User: A phenylalanine sits at the heart of the site on this target, a putative secreted protein from Methylococcaceae. Here are the sequences.

Target: MALSRRNFIRMLAALAALVSPPLPAFGAAKSRASKRSDNDFSRLLAETLAGASWTETDRITLEVPYLAENGAIVPLSVESSLPNTSRILIFVEKNPTPLVAQFRFQPGADGFASLRLKMNETSPILIIAESEGRFFGTQKLVKVMIGGCG

Starting minibinder: MKKKVKIQIEVDYSKDEVEEITFRLKNGRKIKFYPENGKLTTSDPDVTLYYISPNTVLVEVNQ

Computed backbone of the complex, before any changes:
Amino acid sequence: MALSRRNFIRMLAALAALVSPPLPAFGAAKSRASKRSDNDFSRLLAETLAGASWTETDRITLEVPYLAENGAIVPLSVESSLPNTSRILIFVEKNPTPLVAQFRFQPGADGFASLRLKMNETSPILIIAESEGRFFGTQKLVKVMIGGCG
Amino acid sequence: MKKKVKIQIEVDYSKDEVEEITFRLKNGRKIKFYPENGKLTTSDPDVTLYYISPNTVLVEVNQ
Repeated sequence: MALSRRNFIRMLAALAALVSPPLPAFGAAKSRASKRSDNDFSRLLAETLAGASWTETDRITLEVPYLAENGAIVPLSVESSLPNTSRILIFVEKNPTPLVAQFRFQPGADGFASLRLKMNETSPILIIAESEGRFFGTQKLVKVMIGGCG
Repeated sequence: MKKKVKIQIEVDYSKDEVEEITFRLKNGRKIKFYPENGKLTTSDPDVTLYYISPNTVLVEVNQ
């Protein structure tokens, strides 16, 4: 066996068969780069902010339940105490469309919004507020009960 | 003398991800909006809506 070096055996036909599969696996490996929802959220966030970064702040009050018993109607309120808040963005990272809402305020509007939104699954909620040309944010994890009928 | 408060709302209601939106004005008044037939609507008589695009509405509130 081992001493038999011969052959051939392994070299012969066996080697040729090994070549068949590479193409599919090779192509499959590159197709993974087609990006998933995580990449879509990061791209969407960057596009929405025109490439600007944002700073964590405690001047945005985000009120959401820690546990949503009904993911179809998750209450949310946000208030910005940042000066001259001109925009509030609400992202639910794991939703099919993560940018759930964007609000632009002109002088005379308060930096407060309340909404009921649908969350398909447990997800972080990210709030971005624009104040005087800068972006600030805060986020909280909201757990969604899957057992709810809807 | 009346004041007009303007808010621009961008939400894709075709995704059914938002059910209700409430804004609070500086005078404490709340204005509610609901998705209906793929549009954001309101029954508040002091509000005029200008639909800019399928996902964007300009809200004008007469105070």

How do they fit together?

Advisor: That phenylalanine is the target's F103, touched by the binder's I9, I21 and F23. The binder's first strand pairs with target Q102, R104 and Q106, and its second with S114 and R116. All structures and outcomes here come from a prediction model, and none is an experimental measurement.

Residues I number above 63 belong to the target, and the rest to the binder. Each mutant is compared with the working design, the best so far.

User: What does K6T+E19K+T22I do?

Advisor: It is predicted to be tolerated, with no real gain, so the starting sequence remains the working design. All three strand positions keep their backbone hydrogen bonds, which need no particular side chain. T6 adds a hydrogen bond to Q106, and K19 lies against I73 and R116.

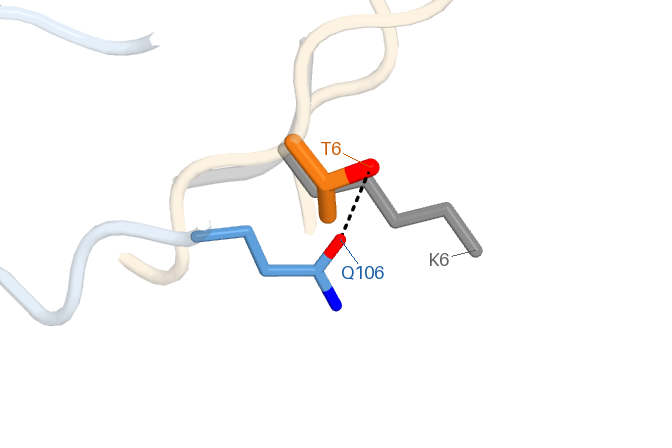
K6T beside target Q106, with the old side chain gray, the new one orange and target residues blue. Here and below, any dashes link polar atoms that lie close in one sampled model; the discussion ignores those that don't recur across predictions.

User: And I21Q+F23W?

Advisor: This mutant is a poorer predicted binder. The model cannot place it confidently, so any explanation is tentative. Both original residues rest on F103, where polar glutamine and bulky tryptophan may fit badly.

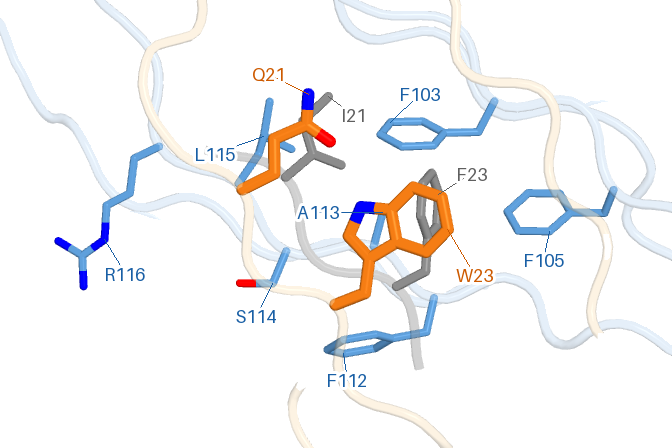
I21Q and F23W near target F103, F105 and A113.

User: What about E10Q+K30L?

Advisor: It is about as likely to bind, by the model, and is not kept. Position 10 trades its hydrogen bonds with Q102 for backbone pairing with R104. Position 30, in the third strand, makes no lasting target contact either way.

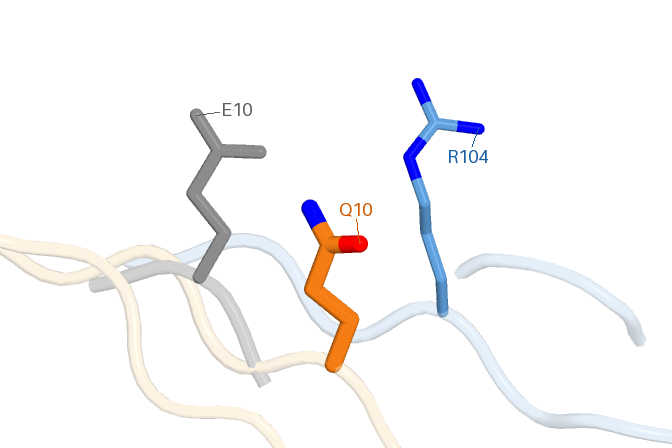
E10Q by target R104, with the old binder overlaid on the new pose.

User: How does E17R+K26S fare?

Advisor: It is a far better predicted binder and becomes the working design. Both replacements are in loops. Where K26 leans on G108, A109 and D110, the small S26 hydrogen-bonds to the G108 backbone, and nearby R24 settles against D110. R17 loses the backbone bond to K118 and only grazes the target. Serine seems the likelier contributor, but neither replacement is tested alone.

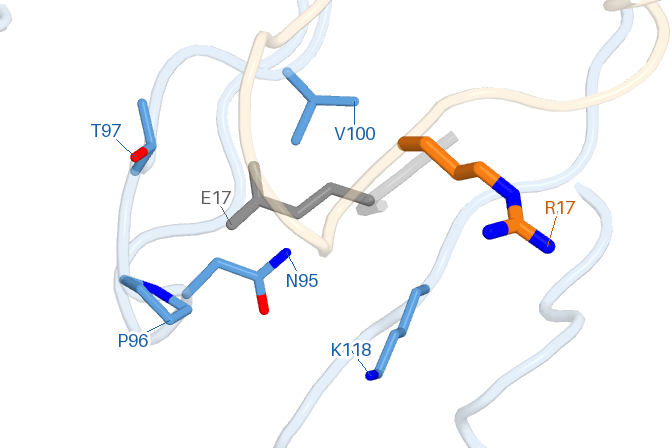
E17R near target N95, P96, T97, V100 and K118.

User: What happens with K6Q+E10F?

Advisor: The pair is predicted to be very damaging. Q6 keeps the lysine's contacts with Q106. F10 reaches L99 but cannot make glutamate's side-chain hydrogen bond to Q102, and R24 stops packing against D110. Those losses may contribute.

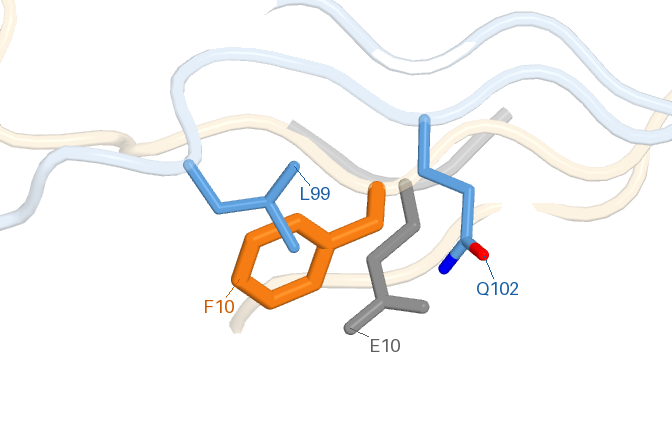
E10F with target L99 and Q102.

User: And I21T+R24T?

Advisor: That mutant is much less likely to bind, by the model. T21 still touches F103, though with less hydrophobic surface. On the second strand, R24 forms salt bridges with E79 and D110, which short, neutral threonine cannot replace. V5 and I7 also lose contacts with the loop at G108 and A109.

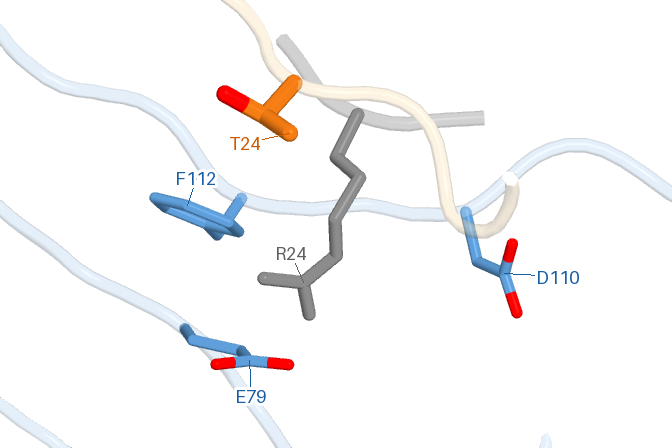
R24T with target E79, D110 and F112.

User: What about Q8H+R24L?

Advisor: It is a much poorer predicted binder, with no reliable pose to inspect. Q8 normally pairs with R104. Leucine at 24 cannot balance the charges of E79 and D110, a plausible cost, though histidine may share the blame.

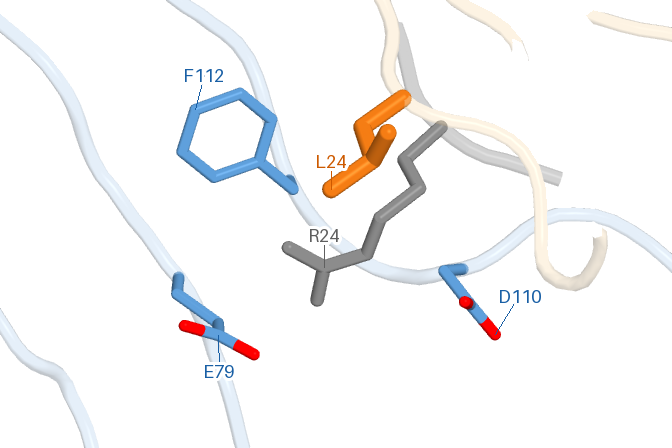
R24L near target E79, D110 and F112.

User: How does K6T+T22I do on this background?

Advisor: It is predicted to be strongly damaging, although both replacements are tolerated alongside E19K in the starting design. Backbone bonds to Q106 and S114 persist, and E19 gains contact with I73. The contacts do not explain the drop.

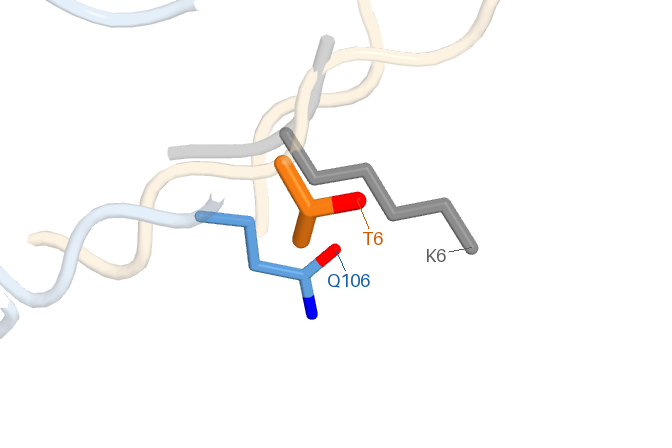
K6T beside target Q106.

User: And K6G+R17A?

Advisor: By the model, this mutant is far less likely to bind. A17 touches V100 and restores the backbone bond to K118, but G6 lets go of Q106, and its neighbors V5 and I7 lose packing. Flexible glycine probably loosens the first strand.

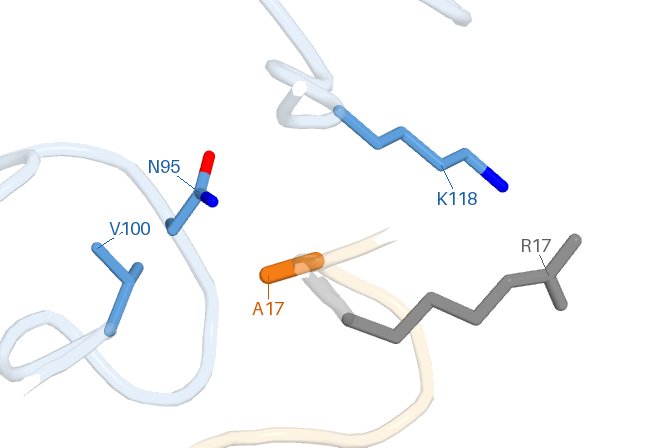
R17A near target N95, V100 and K118.

User: What does E10G+E19R do?

Advisor: It gives a poorer predicted binder. Both backbone pairings survive, and R19 touches I73. However, glycine has no side chain to bond with Q102, and R24 loses its packing on D110. Placing arginine beside the target's R116 may also bring repulsion.

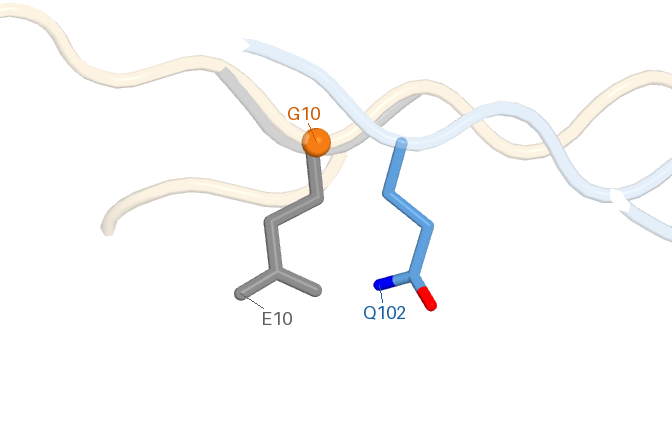
E10G beside target Q102.

User: What about Q8E+F23L?

Advisor: This pair is predicted to be advantageous and is carried into the working design. E8 keeps glutamine's backbone pairing with R104 and adds a salt bridge to it. L23 gives up contact with F105 but still rests on F103 and A113, so an aromatic ring appears unnecessary there. Either replacement could account for the gain.

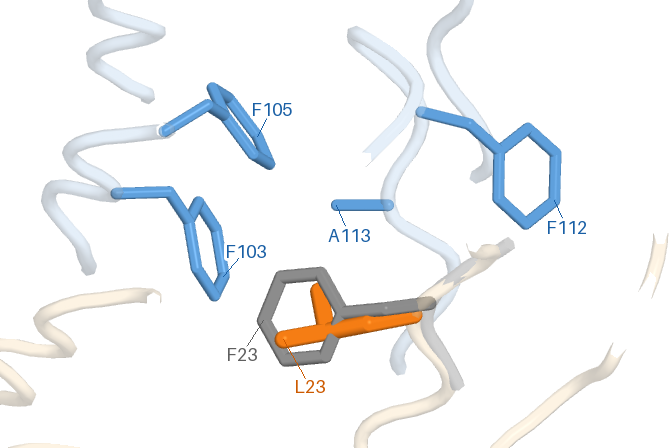
F23L among target F103, F105, F112 and A113.

User: And I7W+I9S?

Advisor: The result is a far poorer predicted binder. I7 packs against F105 and A109, and I9 against F103, whereas both new residues hardly reach the target. D12 also loses T97 and V100. Tryptophan is probably too large for this hydrophobic patch, and serine too small and polar.

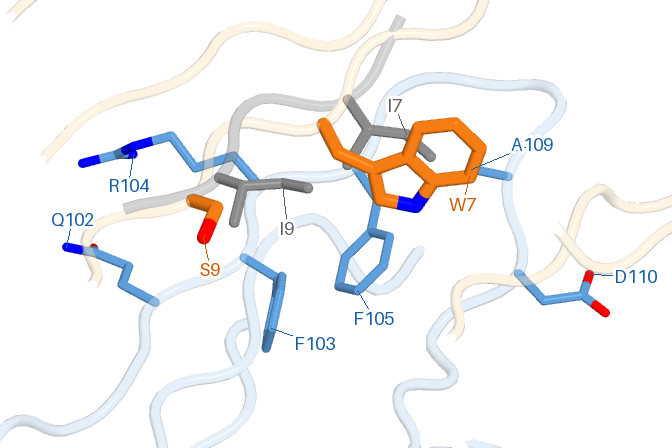
I7W and I9S near target F103, F105 and A109.

User: How does E10S+R17Q+R24F fare?

Advisor: It is less likely to bind, by the model. S10 keeps only the backbone bond to Q102. R17, which in the current working design reaches P96 and N120, gives way to a glutamine facing N95, T97 and V100. F24 lies on F112 but forfeits the salt bridges to E79 and D110, and E8 loses its bridge to R104. The lost charge pairs may matter most.

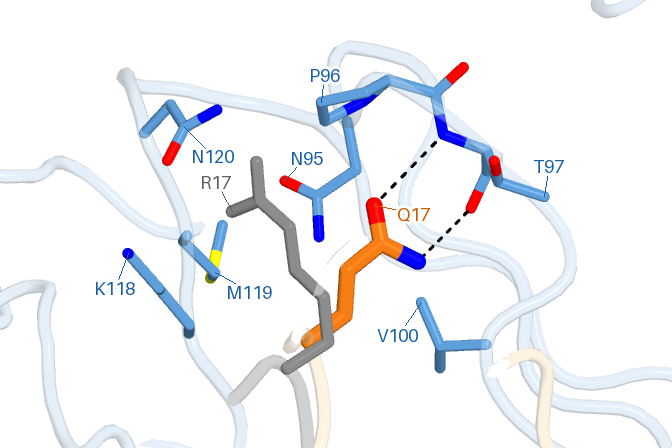
R17Q near target P96, T97, V100, K118 and N120.

User: What happens with E8W+V18I+R24H?

Advisor: These replacements are predicted to be severely damaging together. W8 lies across R104 and Q106 without a salt bridge, and position 18 moves from L115 to V100. H24 hydrogen-bonds to S114 but no longer engages E79 or D110. Again, new contacts seem not to compensate for lost charge pairing.

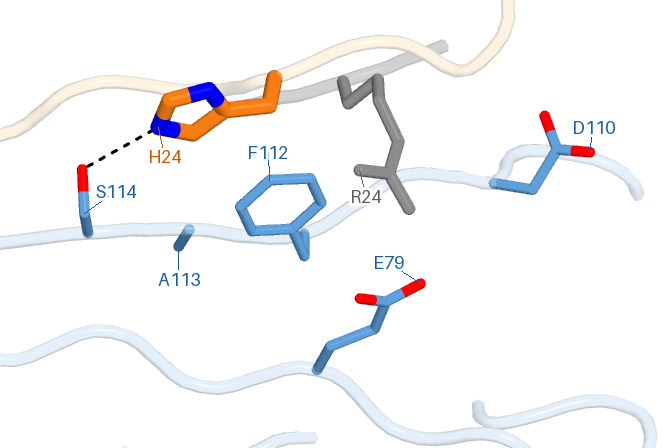
R24H with target E79, D110, F112 and S114.

User: And E19R+E20P?

Advisor: This is a poorer predicted binder. In the working design, both second-strand glutamates form salt bridges with R116. R19 keeps the backbone pairing but brings a like charge, while P20 makes little contact. Proline also lacks an amide hydrogen, so it may disturb the strand.

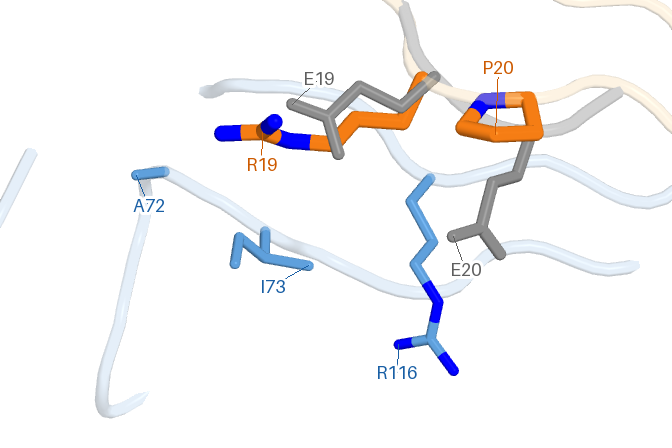
E19R and E20P near target I73 and R116.

User: What about E8D+S26N?

Advisor: The model makes it much less likely to bind. The shorter D8 retains the salt bridge to R104 but loses the backbone pairing, and I7 leaves F105. N26 still pairs with G108, while its side chain bonds to the D110 backbone instead. A charge pair apparently cannot stand in for a well-seated strand, though asparagine may also contribute.

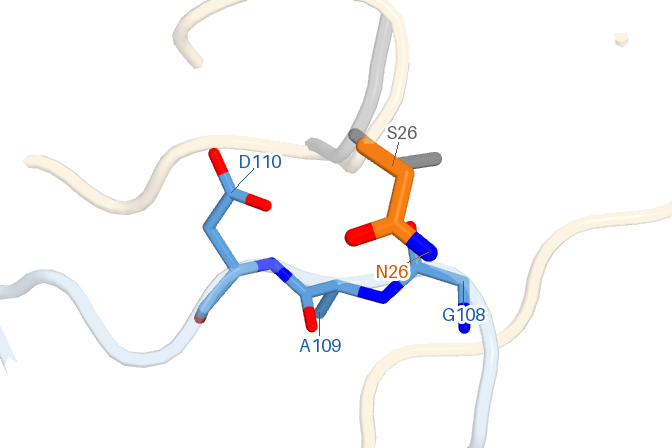
S26N with target G108, A109 and D110.

User: How does I9Q+L25Y do?

Advisor: It is predicted to be highly damaging, and the pose shifts. Polar Q9 leaves F103, while Y25, at the end of the second strand, extends leucine's A109 contact to G108. K6 loses its bond with Q106 and E10 pairs with R104, suggesting that the first strand slips out of register.

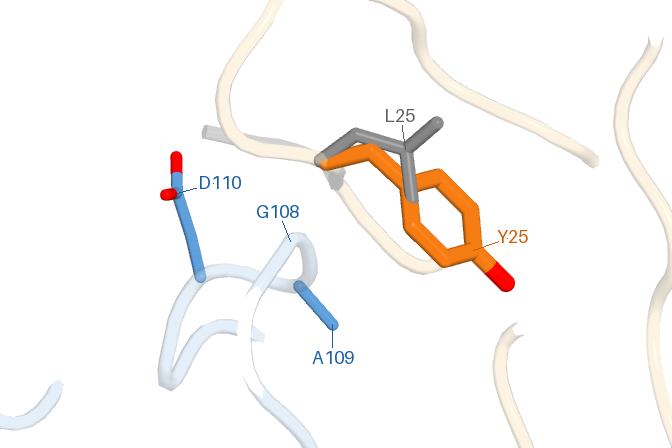
L25Y with target G108, A109 and D110.

User: And V11L+R17D+T22I?

Advisor: This mutant is a better predicted binder and becomes the working design. The longer L11 packs on A101, which valine only brushes. D17 keeps just the backbone bond to K118, though its charge may suit that lysine. I22 pairs with S114 as threonine does. The E8 salt bridge and D12's contacts with T97 and V100 disappear, so the contacts explain the gain only partly.

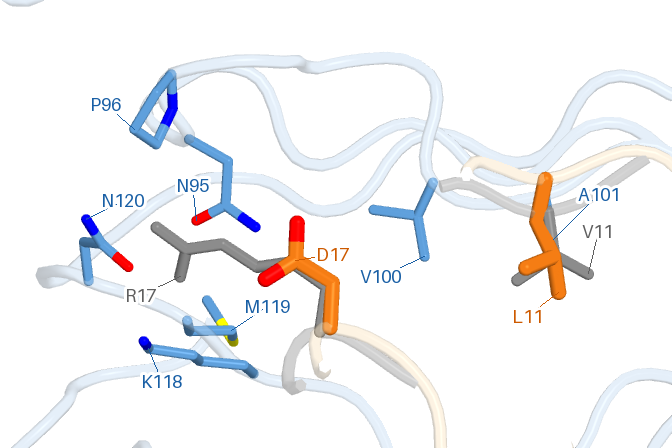
V11L and R17D near target A101, K118 and N120.

User: What does E10Q+T41V do?

Advisor: It is less likely to bind, by the model. Q10 keeps its backbone pairing but loses the side-chain hydrogen bond to Q102, even as E8 regains its salt bridge. Position 41, in the fourth strand, stays off the interface, so any effect there is presumably indirect. E10Q is tolerated in an earlier mutant, so background or T41V may matter.

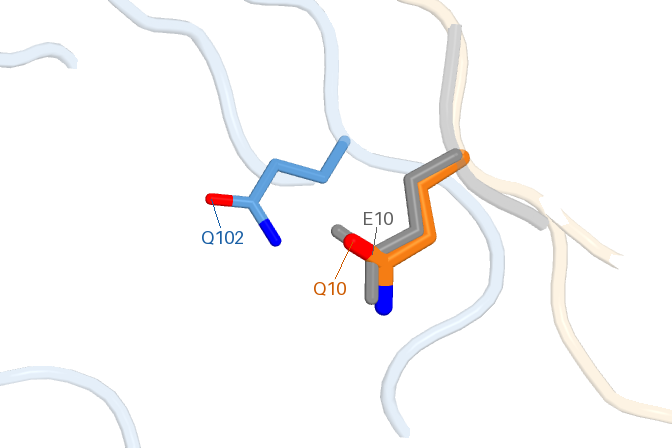
E10Q beside target Q102.

User: Which design is best overall?

Advisor: The one carrying Q8E+V11L+E17D+T22I+F23L+K26S. It is a far better predicted binder than the start, with a confidently modelled interface.

Final design: MKKKVKIEIELDYSKDDVEEIILRLSNGRKIKFYPENGKLTTSDPDVTLYYISPNTVLVEVNQ

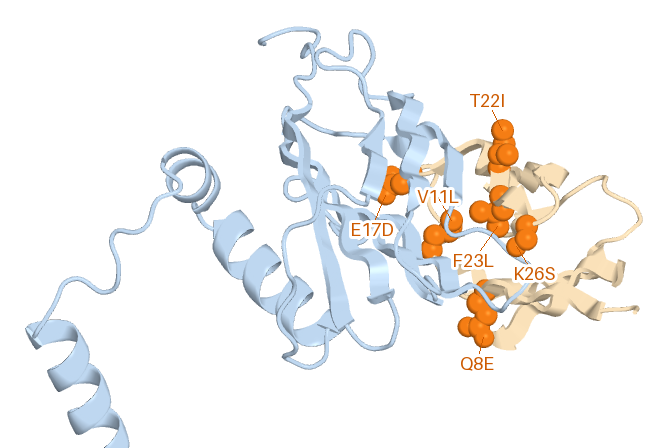
The final complex, with the target pale blue, the binder pale orange and the changed side chains as orange spheres.

User: So what does this target want from a binder?

Advisor: The predictions favor two strands paired with the target's backbone, through binder positions 6, 8 and 10 on one side and 19 and 22 on the other. Medium-sized hydrophobic residues at 7, 9, 21 and 23 cover F103, F105 and A113, with leucine at 11 against A101.

Around that patch, they favor arginine at 24 for E79 and D110, glutamate at 20 for R116, glutamate at 8 and 10 facing R104 and Q102, and serine at 26 for the G108 backbone. Position 17 accepts either charge.

They disfavor losing R24, putting polar residues or tryptophan in the hydrophobic patch, and placing glycine or proline in the pairing strands. Every mutant combines replacements, so these preferences for individual positions remain inferences.